The target was a DUF1064 domain-containing protein from Bacillus.

Target sequence: MKSIPTVVEGIQFDSRTEARYYKYLRSKRDVVHIECHPSYTLIPSFTIPSSLTQSGKSKKEAMKFTPDFKVTYADGRIEVIDVKGSKKAINDGFPVRRKLWEFQNQQELIVVIWDKDKRKWIRS

Starting nanobody, numbered sequentially along the chain: DVQLVESGGGLVNPGGSLRLSCAASGRTVSDYNMGWFRQAPGKEREFVVAIFRDGKTNDAVSLEGRFTISRDNAKNTVYLQINSLRPEDTAVYYCASWESRGGGSVLNLDDLPYWGQGTLVTVSS

Predicted complex (target, then binder):
Amino acid sequence: MKSIPTVVEGIQFDSRTEARYYKYLRSKRDVVHIECHPSYTLIPSFTIPSSLTQSGKSKKEAMKFTPDFKVTYADGRIEVIDVKGSKKAINDGFPVRRKLWEFQNQQELIVVIWDKDKRKWIRS
Amino acid sequence: DVQLVESGGGLVNPGGSLRLSCAASGRTVSDYNMGWFRQAPGKEREFVVAIFRDGKTNDAVSLEGRFTISRDNAKNTVYLQINSLRPEDTAVYYCASWESRGGGSVLNLDDLPYWGQGTLVTVSS
């Protein structure tokens, strides 16, 4: 399915699947807040010595990771969620960023995929 | 019978700091979940930070750690410390309280059972 940007409640989503999951979260009991597109820094920017630049230095940009949602529940549970249209939509870089984020936060990052046959969201 | 009263709002310069207070009556602040929310002109009310019954805290990632909640049980008061103030922090700040379960109703941002009247923070540009 082609990714189509979608706007819901003034929020732009990268796909209809992401927007559907937002609507699902809005319907759940005991959700206090949904933060959309929380941006985490996995590695801050830094500079190293370099023999490959005229200045002798090489600046490395920060490594960012932006999951789809951070969900806060009434009892204090927090879920950080990334929505995928399918298992095939997971690119090579995602498992690396997921592992770094999970290490940094000591918390699982939840991936959700819509299962058309079961008509429900599958978590992994 | 539960009352939440915010205070401490005002006009501040960018880069400054401010501490807001939420005085509670009718309940003990350590027995409930407490949170700070804000609403800028023309925007939806948004989550800032919460302190839960167990003492754990949670803040919005977008606020970059500039907002800290604390609890003073002796004064039955919850505080919001705001640092490195920016013009976009201009909003009415609300204190709210909720139990860990919503009973028979959906518990979400618009349905939290107890809110204060709000205190205005204006950050000059």

All structures and outcomes here were computed, by modelling each complex and assessing its interface, and none was measured.

Round 1 changed S to F at position 100, in the binder's CDR3, where the serine rested against target D75. The mutation was predicted to be strongly deleterious, and the starting design remained the incumbent. No reliable binding pose emerged, so there were no new contacts to read. A phenyl ring may have been too bulky and nonpolar for a spot so close to an aspartate.

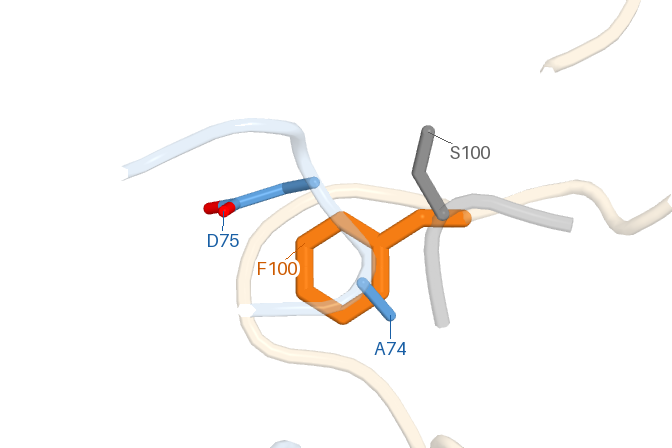
S to F at position 100 near target A74 and D75, with the old side chain in gray, the new one in orange and target residues in blue. Only one of the repeated predictions is pictured each time, with dashes for its possible hydrogen bonds; the discussion ignores those that don't recur across predictions.

Round 2 combined S to Q at position 100 with N to D at position 108, both in CDR3. The serine lay against target D75, while the asparagine only grazed target V31 and V32. Predicted affinity was much lower, and the complex could not be modelled with confidence. Glutamine is polar but, like phenylalanine, larger than serine, so crowding was plausible, although the added negative charge could also have been responsible.

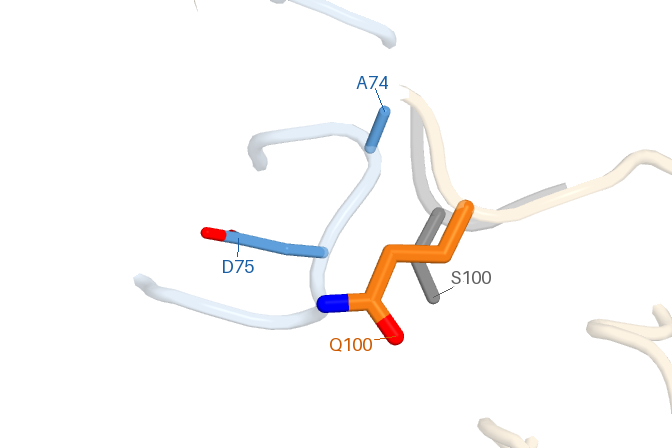
S to Q at position 100, beside target A74 and D75.

Round 3 changed W to Q at position 98 and G to A at position 103. In CDR3, the tryptophan covered target V32 and A74 and hydrogen-bonded to the A74 backbone, while the glycine brushed target R29. The variant scored far below the incumbent and had no dependable pose. Glutamine can donate a hydrogen bond but lacks the indole's broad nonpolar face, a likely cost that could not be separated from the glycine's replacement.

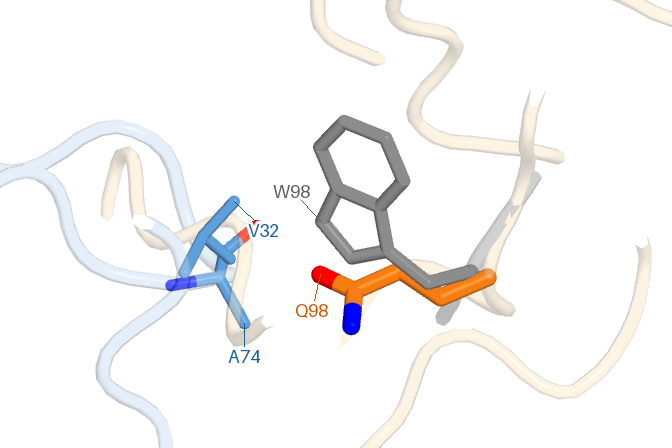
W to Q at position 98, overlaid on the earlier design's pose, with target V32 and A74.

Round 4 changed V to G at position 106, a CDR3 residue that leaned on target R29. This was predicted to be beneficial, and the variant became the incumbent. The glycine only skimmed target R29 and D30, but other CDR3 residues gained contacts: binder S100 made a backbone-to-backbone hydrogen bond with target D75, the backbone of binder L107 bonded to target D30, and binder L109 settled against target R26. Glycine's flexibility probably let the loop fit the target more closely.

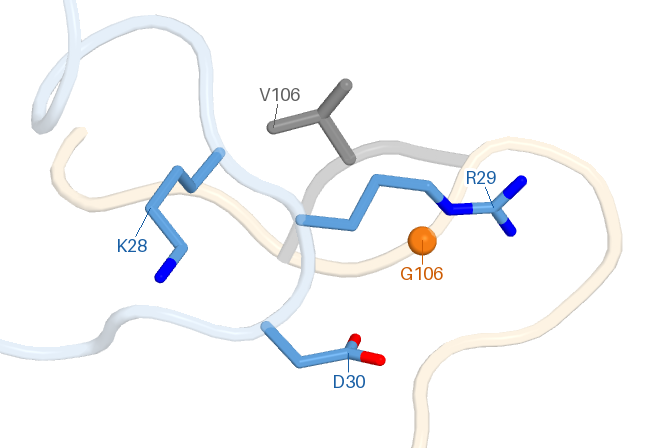
V to G at position 106, with target K28, R29 and D30.

Round 5 paired F to L at position 52, in CDR2, with L to I at position 107, in CDR3. The phenylalanine lay across target A74, D75 and G76, and the leucine used its backbone to hydrogen-bond with target D30. The result was a much poorer predicted binder, with no trustworthy pose. Leucine may have covered the target loop less well than a flat ring, or isoleucine's branching near the backbone may have distorted CDR3.

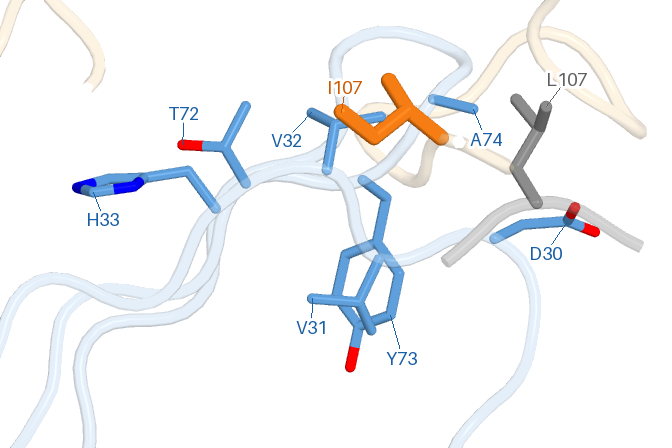
L to I at position 107, overlaid on the earlier design's pose, with target D30 to H33 and T72 to A74.

Round 6 changed L to F at position 107 and L to N at position 109. Binder L107 made backbone hydrogen bonds to target D30, while binder L109 nestled among target R26, V31, V32, H33 and I34 and paired its backbone with that of V31. Together the mutations were predicted to be very harmful. Binder F107 hardly reached target V31, and N109 kept no consistent contact. The hydrogen bonds from binder S100 and G102 to target D75 and D30 disappeared, as did the salt bridge from binder D110 to target R26. Much of CDR3 seemed to have shifted, through either mutation or both.

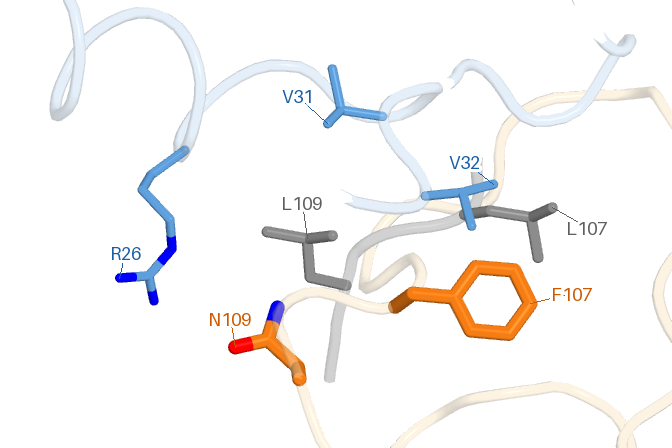
L to F at position 107 and L to N at position 109, with the old binder overlaid on the new pose near target R26, V31 and V32.

Round 7 changed N to H at position 33, in CDR1, and F to K at position 52. Both old residues met the same target loop, the asparagine hydrogen-bonding to the A74 backbone and the phenylalanine covering A74 to G76. Predicted affinity was far lower, and the binder could not be placed reliably. Histidine may have missed asparagine's hydrogen-bond geometry, and a flexible, charged lysine may have been a poor substitute for the ring, even near acidic target D75.

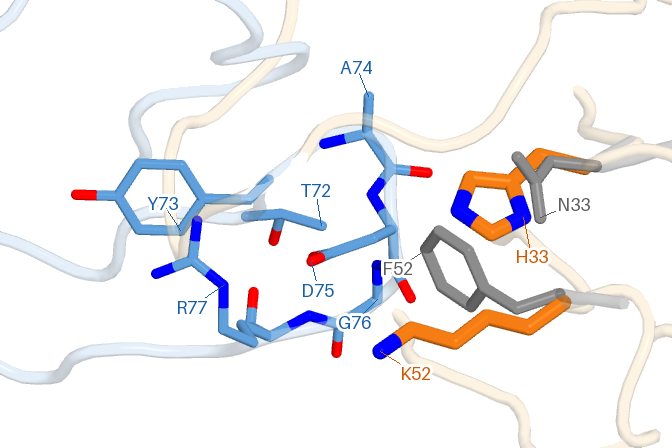
F to K at position 52 and N to H at position 33, overlaid on the earlier design's pose, with target T72 to R77.

Round 8 combined F to W at position 52 with D to A at position 110. The phenylalanine sat on target A74 to G76, and the CDR3 aspartate formed a salt bridge with target R26. This pair scored far below the incumbent and gave no convincing pose. Alanine cannot make the salt bridge, and tryptophan may have been too large, but the round did not show whether another aromatic alone would be tolerated.

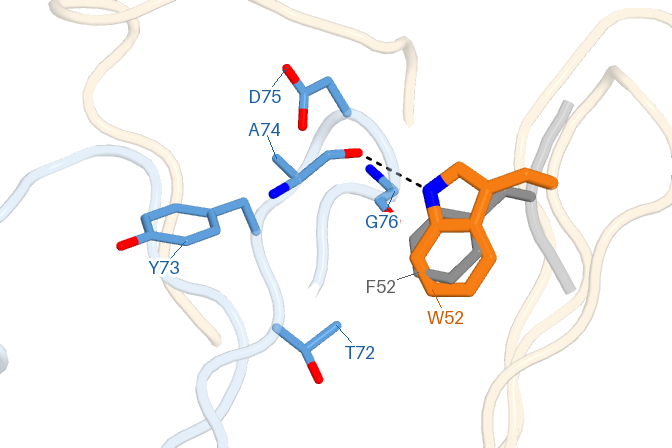
F to W at position 52, beside target T72 to G76.

Round 9 changed L to I at position 109, where the leucine contacted target R26 and V31 to I34 and shared a backbone hydrogen bond with V31. The mutation was predicted to be deleterious. Isoleucine merely grazed target V32. The backbone of binder L107 switched its pairing from target D30 to R29, and binder S100 and G102 lost their hydrogen bonds to target D75 and D30. Since the two side chains are similarly sized and hydrophobic, branching next to the backbone was the likely cause of the loop's slippage.

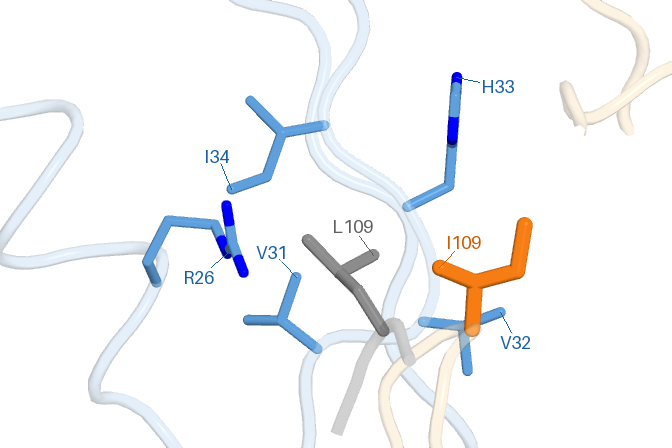
L to I at position 109, with target R26 and V31 to I34.

Round 10 changed S to A at position 100 and G to R at position 102. The serine touched target D75 and paired with its backbone, while the glycine's backbone hydrogen-bonded to target D30. The variant was a far poorer predicted binder, and its pose was uncertain. Crowding by the small alanine was unlikely, so the lost hydroxyl may have mattered, or arginine may not have fitted this bend of CDR3.

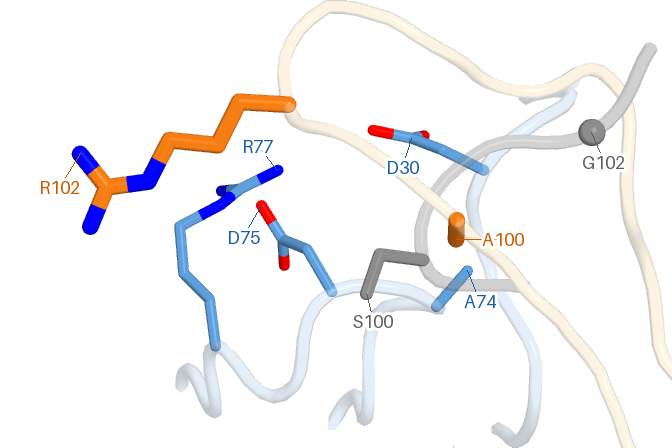
S to A at position 100 and G to R at position 102, with target D30, A74, D75 and R77.

Round 11 changed G to R at position 104, where the CDR3 backbone hydrogen-bonded to target R29. It was predicted to be neutral and was not carried forward. The new arginine made only glancing contact with target R29, without the hydrogen bond. That bond probably contributed little, and the long side chain may have pointed into solvent.

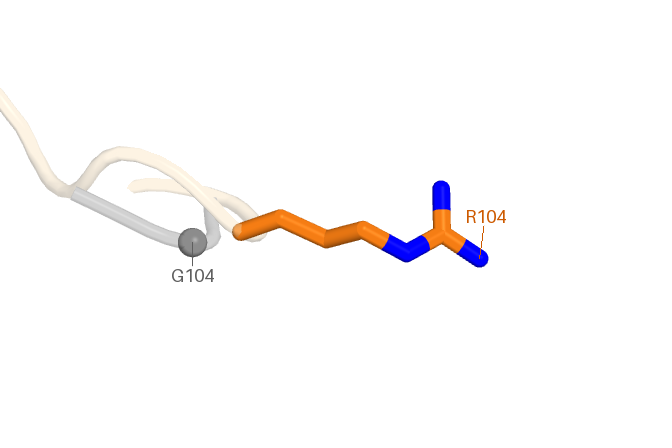
G to R at position 104, with no target residue near enough to draw.

Round 12 changed G to P at position 103, a CDR3 residue in light contact with target R29. Predicted affinity was lower. Proline made no lasting contact, and backbone hydrogen bonds were lost from binder S100 to target D75 and from binder G102 and L107 to target D30. Its ring restricts backbone rotation, which probably reshaped the loop well beyond the mutated site.

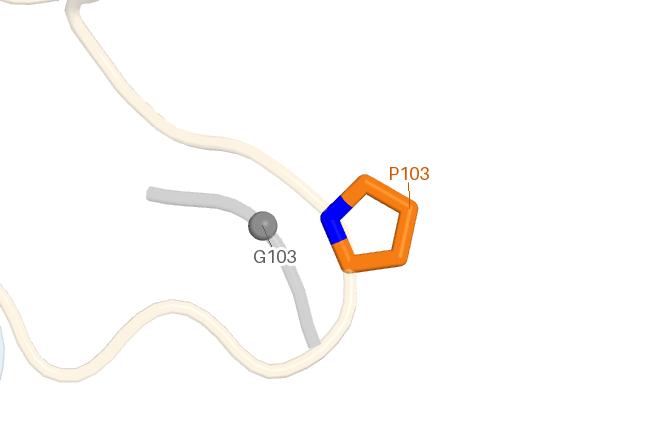
G to P at position 103, with the old binder overlaid on the new pose and no target residue near enough to draw.

Round 13 changed L to P at position 107 and N to L at position 108. The leucine's backbone hydrogen-bonded to target D30, and the asparagine just reached target V31. The pair was predicted to be helpful and joined G106 in the new incumbent. Binder P107 lightly touched target R26 to R29, while binder L108 paired its backbone with target R29 and rested its side chain on target V32. Binder G102 lost its hydrogen bond to target D30. Hydrophobic contact with the valine, perhaps helped by proline setting the loop's shape, may have outweighed the lost bonds, but neither mutation was tested alone.

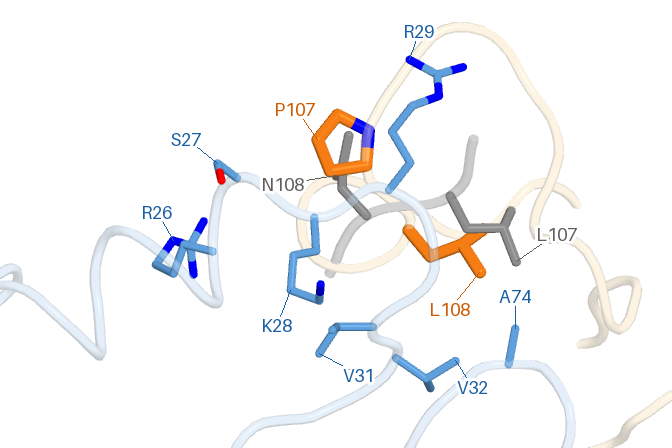
L to P at position 107 and N to L at position 108, with the old binder overlaid on the new pose near target R26 to R29, V31, V32 and A74.

Round 14 changed D to S at position 111, a CDR3 residue with no persistent target contact. The variant scored about level with the incumbent, which was retained. Serine likewise stayed clear of the target, although the backbone of binder G103 gained a hydrogen bond to target R29. The negative charge here appeared dispensable.

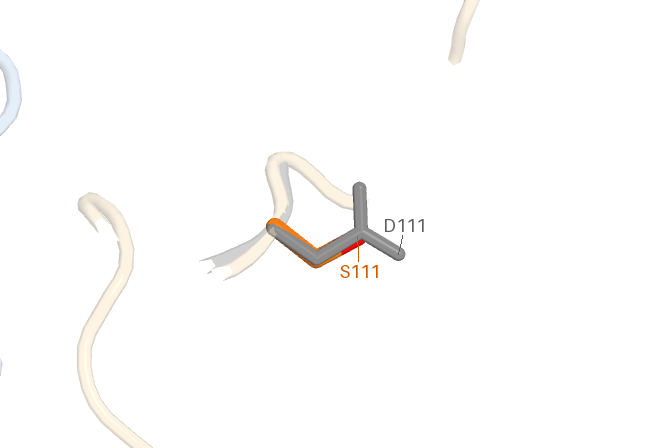
D to S at position 111, with no target residue within drawing range.

Round 15 changed N to Y at position 33 and F to R at position 52. The asparagine hydrogen-bonded to the backbone of target A74, and the phenylalanine lay over target A74 to G76. The combination was predicted to be severely deleterious, and no credible pose was found. As in round 7, replacing a compact amide with a ring and a nonpolar ring with a cation probably spoiled the fit to this loop, though each mutation's share was unknown.

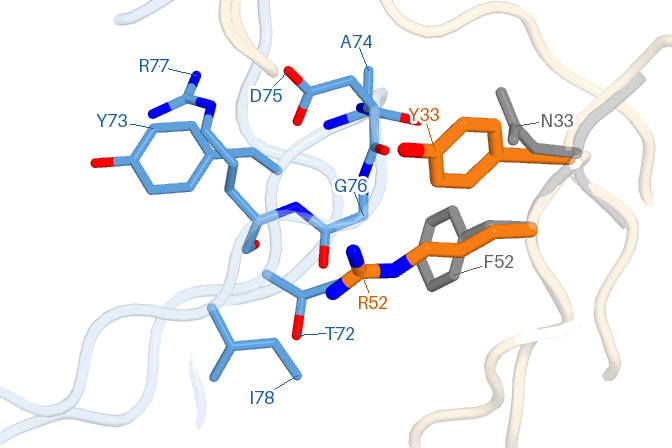
F to R at position 52 and N to Y at position 33, overlaid on the earlier design's pose, with target T72 to I78.

Round 16 changed K to R at position 56, in CDR2, where the lysine had no stable contact with the target. Predicted affinity was essentially unchanged, and the mutation was not kept. Arginine hydrogen-bonded to the backbone of target D75 and G76 and lay against G76. These added contacts did not explain the flat outcome, though the cost of immobilizing and desolvating an exposed side chain might have offset them.

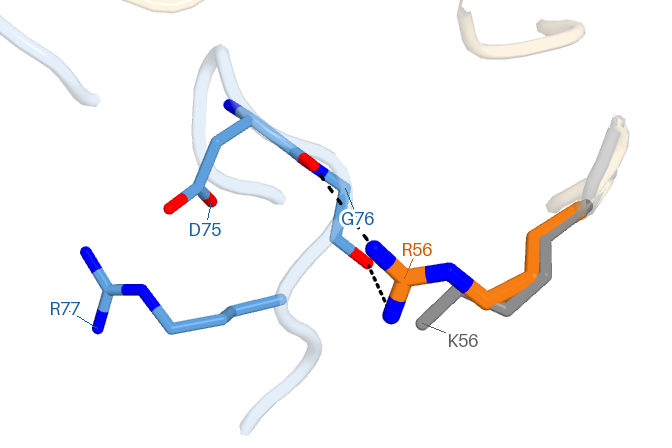
K to R at position 56, with target D75, G76 and R77.

Round 17 changed S to E at position 105, whose backbone in CDR3 hydrogen-bonded to target R29. It was predicted to be harmless but brought no gain, so the incumbent stood. Glutamate kept the same bond and formed no salt bridge with the arginine. Because the contact ran through the backbone, the side chain probably mattered little.

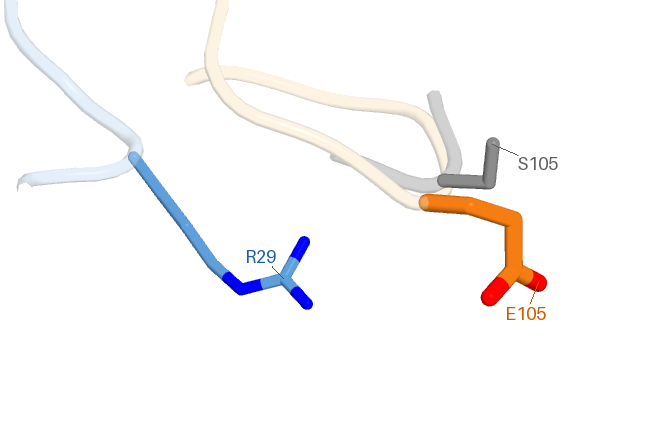
S to E at position 105, beside target R29.

Round 18 changed L to S at position 109. The leucine still sat among target R26 and V31 to I34, with its backbone bonded to that of V31. The variant was a comparable predicted binder and was not adopted. Serine preserved that backbone pairing, touched target V31, and hydrogen-bonded to target R26 through both backbone and side chain. Asparagine and isoleucine had each lost the pairing, suggesting that it mattered more than hydrophobic bulk, although they were tried before binder P107 and L108 were in place.

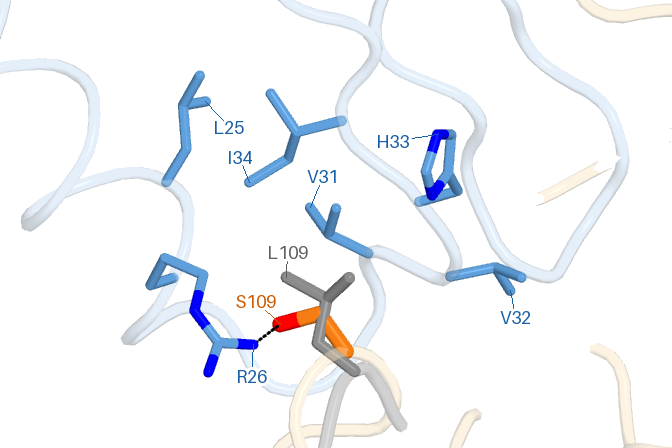
L to S at position 109, with target L25, R26 and V31 to I34.

The best design overall came from round 13 and carried V to G at position 106, L to P at position 107 and N to L at position 108. It was a far better predicted binder than the start, with an interface modelled at moderate confidence.

Final sequence: DVQLVESGGGLVNPGGSLRLSCAASGRTVSDYNMGWFRQAPGKEREFVVAIFRDGKTNDAVSLEGRFTISRDNAKNTVYLQINSLRPEDTAVYYCASWESRGGGSGPLLDDLPYWGQGTLVTVSS

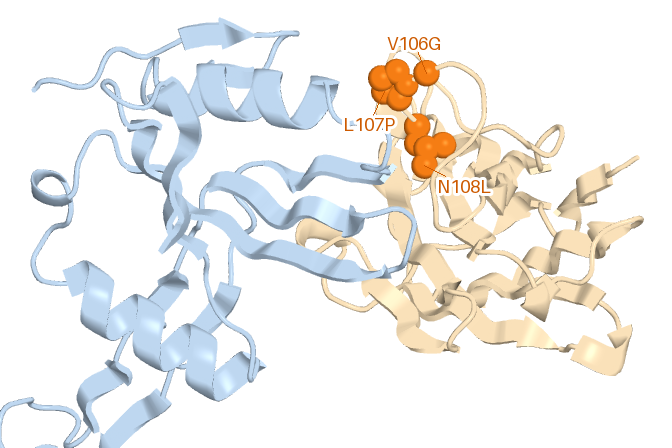
The whole final complex, with the target in pale blue, the binder in pale orange and side chains that differ from the start as orange spheres.

The predictions favored a binder that met the target's A74 to G76 loop with a compact hydrogen-bonding residue at position 33, aromatic faces at 52 and 98, and a small polar residue at 100. Every variant that altered binder N33, F52, W98 or S100 fared far worse, though only S100 was mutated alone. Other contacts persisted but went untested: binder F47 met target H33, binder N58 and D59 bonded to target K70, and binder V61 and S62 bonded to target E35.

Along target R26 to I34, the predictions favored a CDR3 shaped for backbone pairing, with glycine at 106, proline at 107 together with a hydrophobic leucine at 108, and leucine or serine at 109 to keep the bond with target V31. Acidic binder D110 supplied a salt bridge to target R26, while binder positions 56, 104, 105 and 111 tolerated the mutations tried. The predictions argued against a bulky residue at 100, proline at 103 and isoleucine at 109, and against assuming that an extra hydrogen bond makes a better design.